Changing a nanobody against an Actinomycetes ester cyclase

Target, the ester cyclase (possibly one domain of it): MGDPGGPKHGIPAALEFYRQLCKDFRAEKEERTHTYYSEDAVTIENAMTGTVPNSFMGLPGNGRRISFRILHVFEFRDGRISRENVWLDGASIVAQLTAPAQAG

Starting binder, a nanobody: QVQLVQSGGGLVQAGGSLRLSCAASVRIDDLLYIGWYRQAPGKQRELVADILHDGGRNYADSGKGRFTISRDNAKNTVYLQMNRLKPEDTAVYYCHAEYTPRPRDEAWGQGTQVTVSS

This is the structural model for those sequences.
Amino acid sequence: MGDPGGPKHGIPAALEFYRQLCKDFRAEKEERTHTYYSEDAVTIENAMTGTVPNSFMGLPGNGRRISFRILHVFEFRDGRISRENVWLDGASIVAQLTAPAQAG
Amino acid sequence: QVQLVQSGGGLVQAGGSLRLSCAASVRIDDLLYIGWYRQAPGKQRELVADILHDGGRNYADSGKGRFTISRDNAKNTVYLQMNRLKPEDTAVYYCHAEYTPRPRDEAWGQGTQVTVSS
């Protein structure tokens, strides 16, 4: 927080969300799978694979390996990022983290 | 207009390491993404790695596990650390950034030769 007016063109919540994600989720693979351009926004889909050593989204991970998609939406105004948001595939994550460890 | 100035590169023996640097004329946290491509003689330019505005990273398979992209926002600089270099990593490496989607506005660095000898 060095700038009195806050981060330029970014959205602090999205940056903080990604910081927390990196703390909870040990990524093994991060791949950009799709990029969608609209007039004033770019949507980027990444495929994530990795482990959850402790907890994620309030659920115990116990070192489980999960895969999920994450969407980054960047909005532009006057050629600069004016808003950004991040969505993840929450239903899939919950299903993977709550599944029996030795489902058979 | 964004300008990207590269440094680093050179000749190294196989198994060695190099760090490439790319300094931007604007704050790199104003860019959609910034990263690296490379082009070997007779081949198409290919992505090596990039980093999104929010910190998301992408790595091509060819450098996976050996290359690390990072940024220093205070210096407006992105780095590519290349370890365990192989002769097939020989190429001209280009820094690349995009900051607006429509019209698409992007910048390329001048290129840095990396040569890995056996």
């Amino acid at each position: 927080m060095g700038d009195p007016g806050g981060p330029k063109h970014g959205i602090p919540a999205a940056l903080e969300f990604y910081r927390q994600l990196c703390k909870d989720f040990r990524a093994e693979k991060e791949e950009r799978t799709h990029t969608y351009y609209s007039e004033d926004a770019v949507t980027i889909e990444n495929a994530m694979t990795g482990t959850v050593p402790n907890s994620f989204m309030g659920l115990p991970g116990n070192g489980r390996r999960i895969s999920f998609r994450i969407l980054h939406v960047f909005e532009f105004r006057d050629g600069r990022i004016s808003r950004e948001n991040v969505w993840l595939d929450g239903a899939s994550i919950v299903a993977q983290l709550t599944a029996p460890a030795q489902a058979g | 207009q964004v300008q990207l100035v590269q440094s680093g590169g050179g000749l190294v023996q196989a198994g060695g390491s190099l760090r490439l640097s790319c300094a931007a004329s604007v704050r790199i946290d104003d860019l959609l993404y910034i990263g690296w491509y490379r082009q070997a003689p007779g081949k198409q330019r290919e992505l090596v790695a990039d980093i999104l505005h929010d910190g998301g990273r992408n790595y091509a398979d060819s450098g996976k596990g050996r290359f690390t992209i990072s940024r220093d926002n205070a210096k407006n600089t992105v780095y590519l650390q290349m370890n365990r270099l192989k002769p097939e990593d020989t190429a001209v490496y280009y820094c690349h950034a995009e900051y607006t989607p429509r019209p698409r506005d992007e910048a390329w660095g001048q290129g840095t030769q990396v040569t890995v000898s056996s």

The site lies largely on the target's strands, where hydrophobic Val42, Ile44, Phe74 and Phe76 sit among polar Arg32, Asn46, His72 and Glu84. A helix carrying Tyr18 and a loop carrying Glu39 also contribute. Residues are numbered sequentially along each chain, not by an antibody scheme.

All structures here are computed models, and the binding outcomes are predictions drawn from them, not measurements. Each round changes the best design so far, called the incumbent.

Round 1. In CDR2, His53 rests on target Phe74 and Ile81 and hydrogen-bonds to Glu84, while Gly56 grazes target Tyr18. Does the H53R, G56L variant lose or gain affinity relative to the starting design? Prediction: It gains affinity and becomes the incumbent. Arg53 forms a salt bridge with target Glu84 and reaches Ile11, while Leu56 nestles among target Tyr18, Asn46, Met48, Ile70 and His72. Charge pairing and newly buried hydrophobic surface probably help, though their shares cannot be separated.

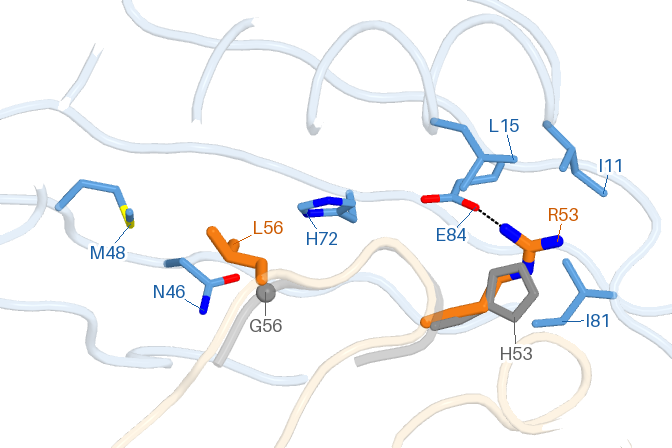
H53R and G56L are shown with old side chains in gray, new ones in orange and target residues, including Met48, His72 and Glu84, in blue. These views use one predicted model apiece and draw its polar contacts as dashes; the text follows the consensus of the predictions, so the two can differ.

Round 2. In CDR3, Glu98 lightly brushes target Tyr37, and Arg102 forms a salt bridge with target Glu39. How would you describe the impact of E98N and R102N on binding? Prediction: Strongly negative, most likely, so the incumbent stays. The variant cannot be placed reliably on the target, leaving its contacts unknown. Asparagine cannot make the salt bridge, which may contribute.

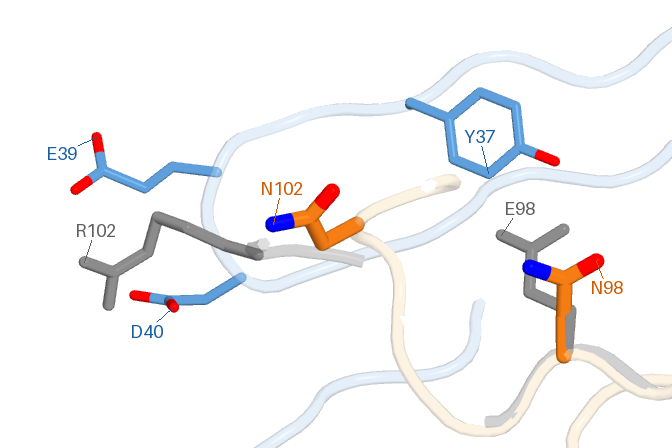
E98N and R102N are laid onto the earlier pose, beside target Tyr37, Glu39 and Asp40.

Round 3. In CDR2, Asp50 pairs with target Arg32, and Tyr59 shares a backbone hydrogen bond with target Glu30. Does the D50S, Y59K variant bind more tightly or more loosely than the incumbent? Prediction: More loosely, and it is set aside. Ser50 finds no steady partner, and Lys59 only skims target Glu28. Losing both polar links is a likely cause, along with the lost bond from binder Asp54 to target His72.

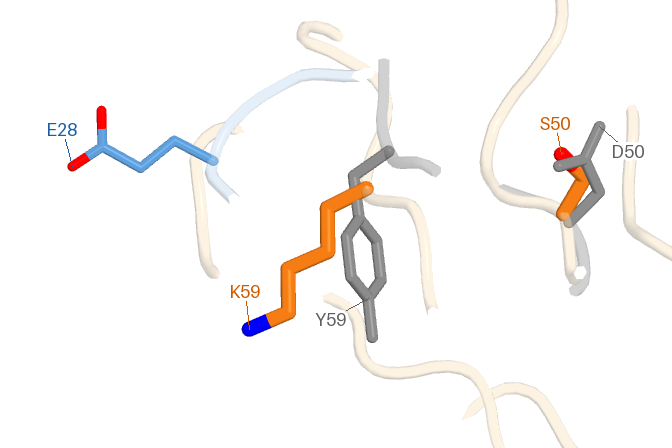
D50S and Y59K appear with target Glu28, the old binder laid onto the new pose.

Round 4. Leu32 in CDR1 lies against target Val42 and Phe74, and Asn58 in CDR2 hydrogen-bonds to the backbone of target Arg32. What binding outcome do you expect from L32V and N58S? Prediction: Likely much improved, and this becomes the incumbent. Val32 touches target Val42, Ile44, Phe74 and Phe76, and Ser58 hydrogen-bonds to target Asn46. Binder Tyr33 and framework Tyr37 both gain hydrogen bonds to target Arg32. Together, the smaller side chains may let the surfaces settle closer.

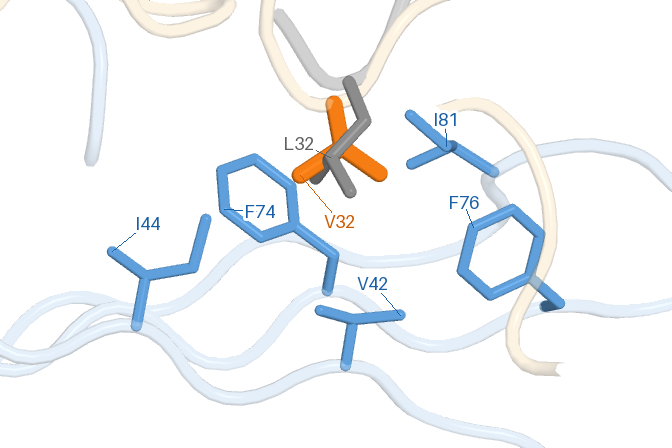
L32V is shown with target Val42, Ile44, Phe74, Phe76 and Ile81.

Round 5. Binder Val32 sits on that hydrophobic patch, and Arg53 touches target Ile11, Phe74 and Ile81 while pairing with Glu84. How does the V32I, R53Q variant stack up against the incumbent? Prediction: Behind it. Ile32 lacks the contact with target Ile44, and Gln53 gives up target Ile11 and the salt bridge. Both binder tyrosines lose their bonds to target Arg32. Extra bulk, lost charge or both could be responsible.

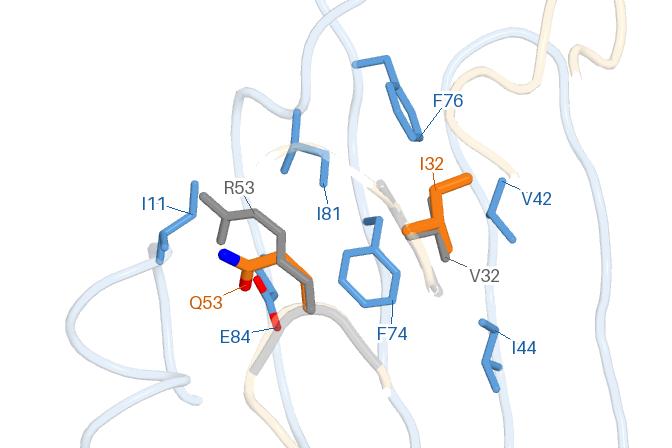
V32I and R53Q are shown with target residues including Ile44, Phe74 and Glu84.

Round 6. Binder Val32 occupies the patch around target Phe74, while Asp54 in CDR2 touches target Tyr18 and hydrogen-bonds to His72, close to the like-charged Glu84. Does the V32W, D54F variant lose or gain affinity? Prediction: It loses a great deal. No dependable arrangement of the complex emerges, so there are no contacts to explain this. Two large rings may simply overcrowd the interface.

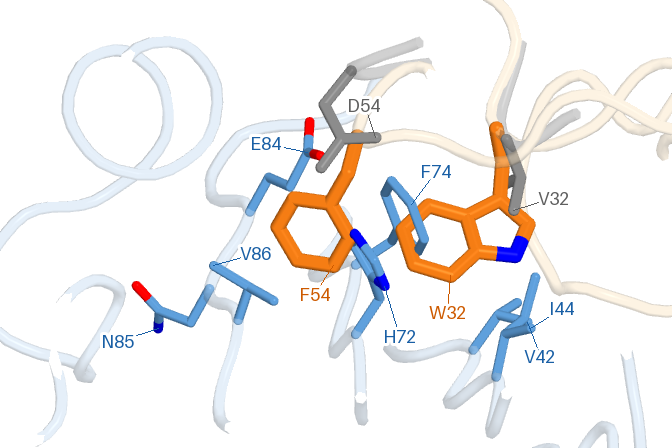
V32W and D54F are laid onto the earlier pose, with target residues including Val42, His72 and Phe74.

Round 7. Leu31 in CDR1 scarcely reaches target Ile81, while binder Arg53 holds its salt bridge to target Glu84. What impact would L31R and R53F have on binding? Prediction: A strongly negative one, most likely. The binder adopts a different pose, with Arg31 against target Phe76 and Gly79, and Phe53 on target Val42, Ile44, Phe74 and Phe76. The ring, unable to pair with an acid, may be drawn to the patch that binder Val32 occupies in the incumbent.

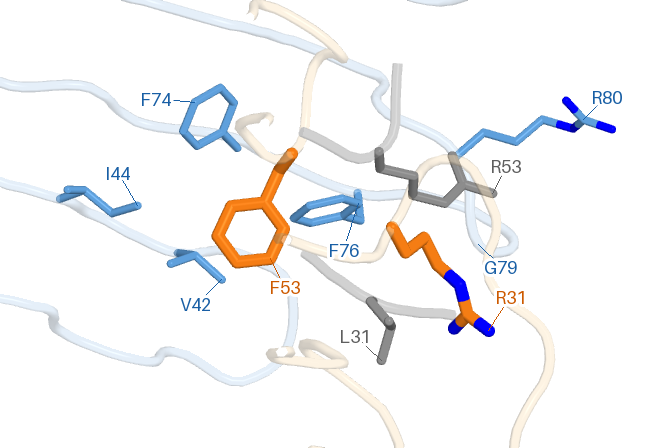
L31R and R53F appear with target Val42, Phe74, Phe76 and Gly79, the old binder laid onto the new pose.

Round 8. In CDR3, Tyr99 just brushes target Phe76, and Pro101 rests on target Glu39, Asp40, Ala41 and Phe76. Would Y99M with P101K tighten or loosen binding? Prediction: Loosen it considerably. Met99 remains marginal, Lys101 lies instead against target Tyr37, Ser38 and Val42, and binder Val32 and Tyr33 leave target Ile44. Proline's rigid ring may help shape CDR3 to the target loop, though neither change is tested alone.

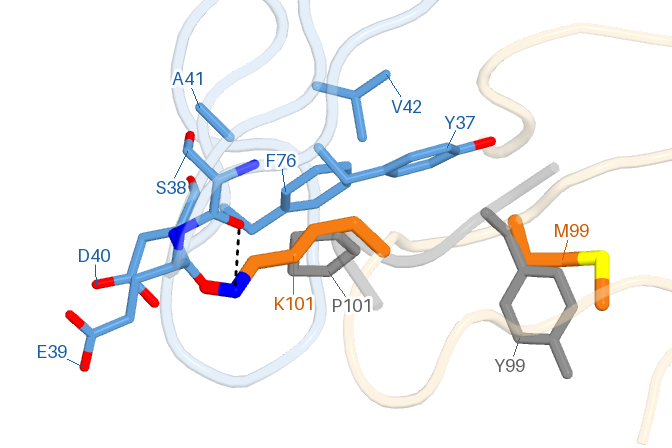
Y99M and P101K are shown with target Tyr37 through Val42, and Phe76.

Round 9. Binder Val32 covers target Val42, Ile44, Phe74 and Phe76, and Arg53 pairs with target Glu84. What outcome do you expect from restoring the starting residues with V32L and R53H? Prediction: Binding is likely much impaired relative to the incumbent. Leu32 keeps valine's partners, but His53 loses target Ile11 and Glu84, and the binder's tyrosine bonds to target Arg32 disappear. The missing salt bridge is a plausible cause, though leucine's bulk may also disturb its neighbors.

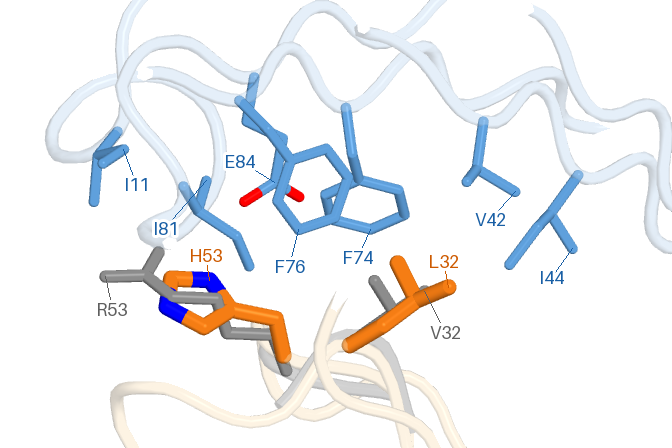
V32L and R53H are shown with target residues including Ile11, Ile44, Phe74 and Glu84.

Round 10. In CDR2, Leu56 lies among target Tyr18, Asn46, Met48, Ile70 and His72, and Tyr59 rests on target Glu30, bonding to its backbone. How does the L56F, Y59L variant compare with the incumbent? Prediction: It falls behind. Phe56 reaches Phe17 and Leu21 on the target helix but leaves Asn46, and Leu59 keeps only the backbone bond. Binder Val32 also loses target Ile44, suggesting that the new packing comes at the expense of fit elsewhere.

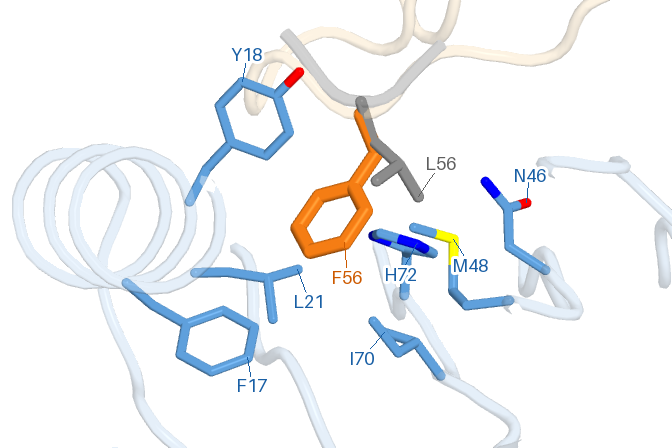
L56F is shown with target residues including Phe17, Tyr18, Leu21 and Asn46.

Round 11. Ser58 in CDR2 hydrogen-bonds to target Asn46, and Glu98 in CDR3 to target Tyr37. Is affinity lost or gained with S58E and E98D? Prediction: Much of it is lost. Glu58 forms a salt bridge with target Arg32 but drops Asn46, while Asp98 keeps glutamate's contacts. Binder Val32 loses target Ile44, and binder Tyr33 its bond to target Arg32. The added charge pair apparently fails to offset poorer seating.

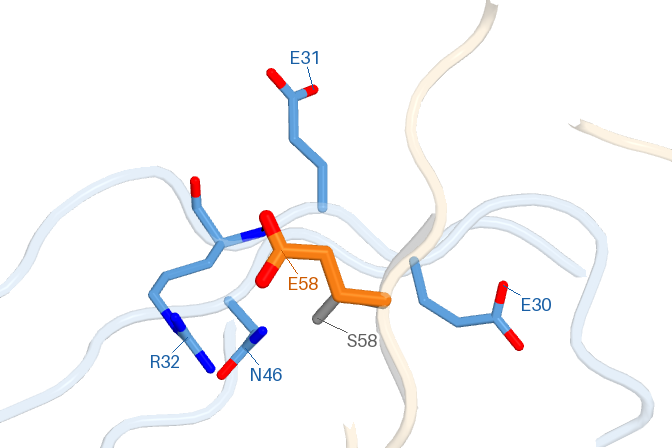
S58E is shown with target Glu30, Glu31, Arg32 and Asn46.

Round 12. In CDR2, Asp54 hydrogen-bonds to target His72, and the backbone of Gly55 to target Tyr18. How would you describe the impact of D54E and G55V? Prediction: Very negative for binding, most likely. Glu54 has no stable contact, and Val55 touches target Tyr18 without the hydrogen bond. The longer acid may fit poorly, and branched valine may resist a backbone shape that glycine allows.

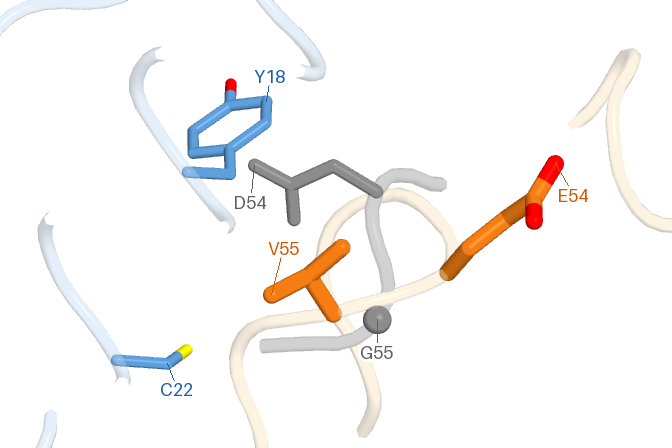
D54E and G55V appear with target Tyr18 and Cys22, the old binder laid onto the new pose.

Round 13. Tyr33 in CDR1 lies on target Ile44 and hydrogen-bonds to Arg32, while binder Gly55 bonds to target Tyr18. Does the Y33I, G55S variant bind more tightly or more loosely? Prediction: Far more loosely. Ile33 retains the packing but has no hydroxyl to bond with, and Ser55 merely grazes target Tyr18 and Cys22. Both replacements of binder Gly55 lose its backbone bond, hinting that glycine matters, although each comes with another change.

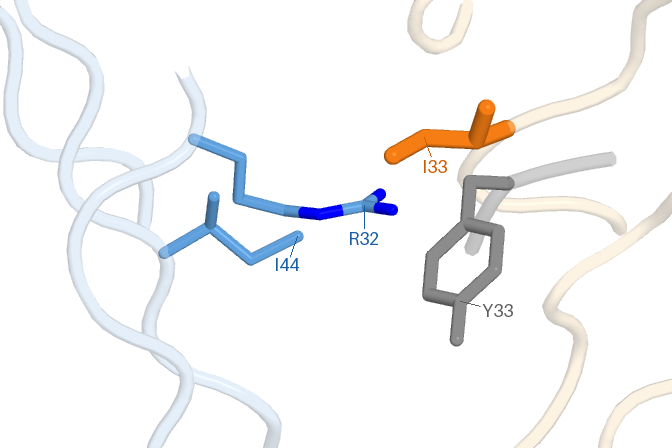
Y33I is shown with target Arg32 and Ile44.

Round 14. Binder Asp54 and Glu98 hydrogen-bond to target His72 and Tyr37, respectively. What is the expected outcome of D54T with E98F? Prediction: Likely impaired binding. Thr54 lies against target Ala14 and Tyr18, leaving His72, while Phe98 meets target Tyr37 and Val42. The lost bond to target His72, together with the lost tyrosine bonds to target Arg32, may outweigh whatever the ring adds.

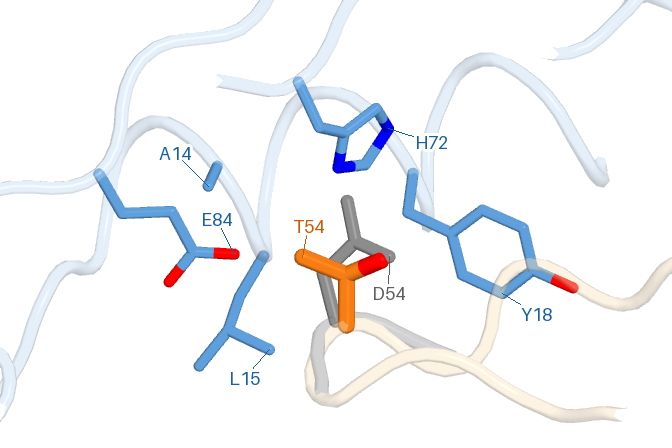
D54T is shown with target Ala14, Leu15, Tyr18, His72 and Glu84.

Round 15. In CDR3, Glu98 rests on target Tyr37 and hydrogen-bonds to it, while Thr100 skims target Tyr37, Val42 and Phe76. How does the E98L, T100G variant stack up on binding? Prediction: Ahead, and it becomes the incumbent. Leu98 contacts target Tyr37 and Val42, and Gly100 makes only faint contact. Leucine may suit this nonpolar surface while glycine eases the loop into place. Phe98 reaches the same partners in a losing variant, so those contacts alone do not ensure a gain. The bond from binder Tyr33 to target Arg32 is lost here too, so it appears dispensable.

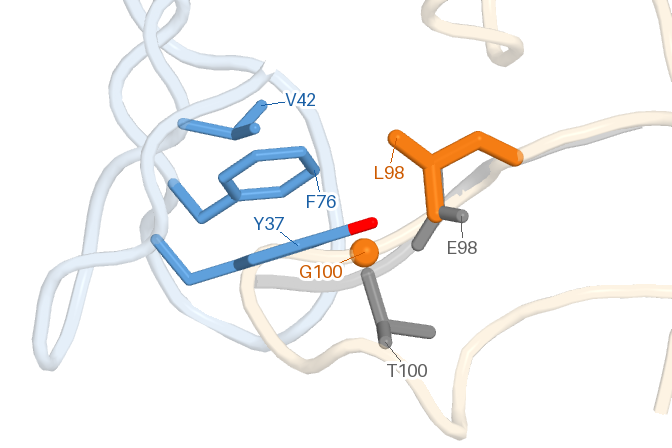
E98L and T100G are shown with target Tyr37, Val42 and Phe76.

Round 16. In CDR2, Leu52 sits on target Ile44 and His72, while Asp54 touches target Leu15 and Tyr18 and bonds to His72. Does the L52Y, D54S variant lose or gain affinity against the new incumbent? Prediction: It loses affinity. Tyr52 hydrogen-bonds to target Arg32 and Asn46, but neither new residue holds His72, and binder Val32 leaves target Val42 and Ile44. The larger tyrosine may wedge the surfaces apart.

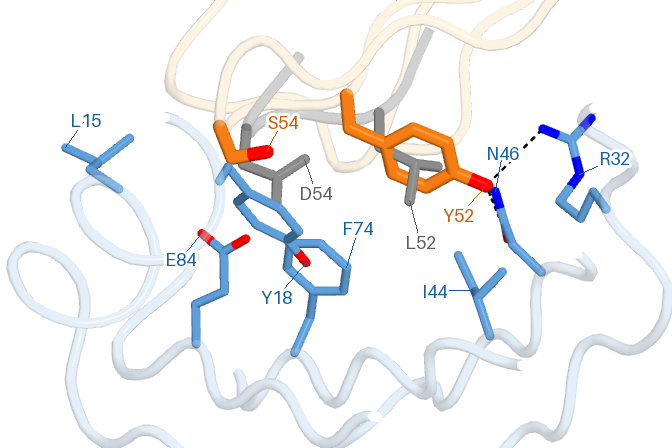
L52Y and D54S are shown with target residues including Tyr18, Arg32, Ile44 and Asn46.

Round 17. Binder Asp54 bonds to target His72 near the like-charged Glu84, while Glu106 in CDR3 has no lasting target contact. What is the impact of D54S and E106S on binding? Prediction: Negligible, most likely, and the incumbent stays. Ser54 touches target Ala14 and keeps the His72 bond. Relief of charge repulsion may be offset by binder Ser58 losing its hydrogen bonds. Serine's apparent tolerance here points to L52Y as the likelier liability in round 16.

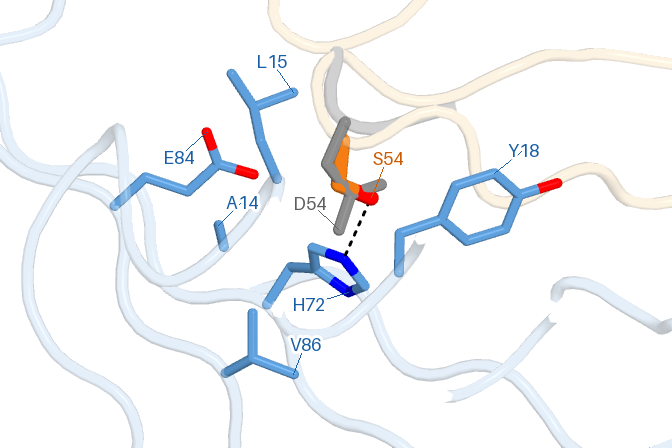
D54S is shown with target residues including Ala14, Tyr18, His72 and Glu84.

The best design is the incumbent from round 15, carrying L32V, H53R, G56L, N58S, E98L and T100G. It is predicted to bind far better than the start, and its interface is modeled with confidence.

Final sequence: QVQLVQSGGGLVQAGGSLRLSCAASVRIDDLVYIGWYRQAPGKQRELVADILRDGLRSYADSGKGRFTISRDNAKNTVYLQMNRLKPEDTAVYYCHALYGPRPRDEAWGQGTQVTVSS

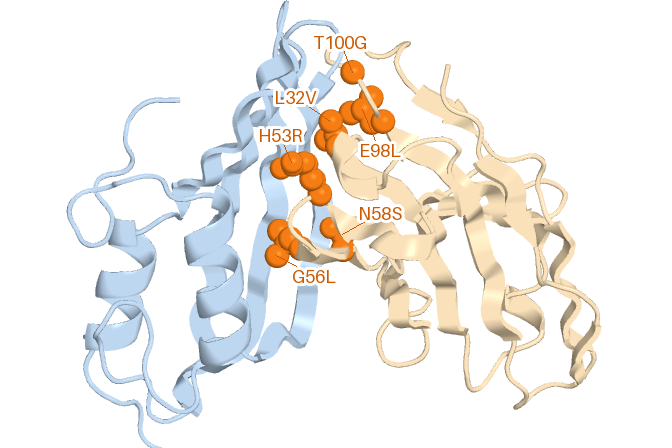
The whole final complex shows the target in pale blue and the binder in pale orange, with side chains that differ from the start as orange spheres.

Because the changes come in pairs, preferences at single positions are inferences. The predictions favor modestly sized aliphatic side chains on the target's hydrophobic surfaces: binder Val32 on the patch around target Phe74, Leu52 on target Ile44 and His72, Leu56 between target helix and strands, and Leu98, accompanied by Gly100, on target Tyr37 and Val42.

Around these, they favor positive Arg53 opposite target Glu84, acidic Asp50 opposite target Arg32, small polar Ser58, and a short side chain at binder position 54, aspartate or serine, that can hydrogen-bond to target His72. Binder Gly55, Tyr33, Tyr59 and Pro101 seem worth keeping. They disfavor removing those salt bridges, enlarging binder positions 32 and 58, and placing aromatic rings at 52, 53, 54 or 56. On this target, a new contact is not expected to help if it unsettles the packing around it.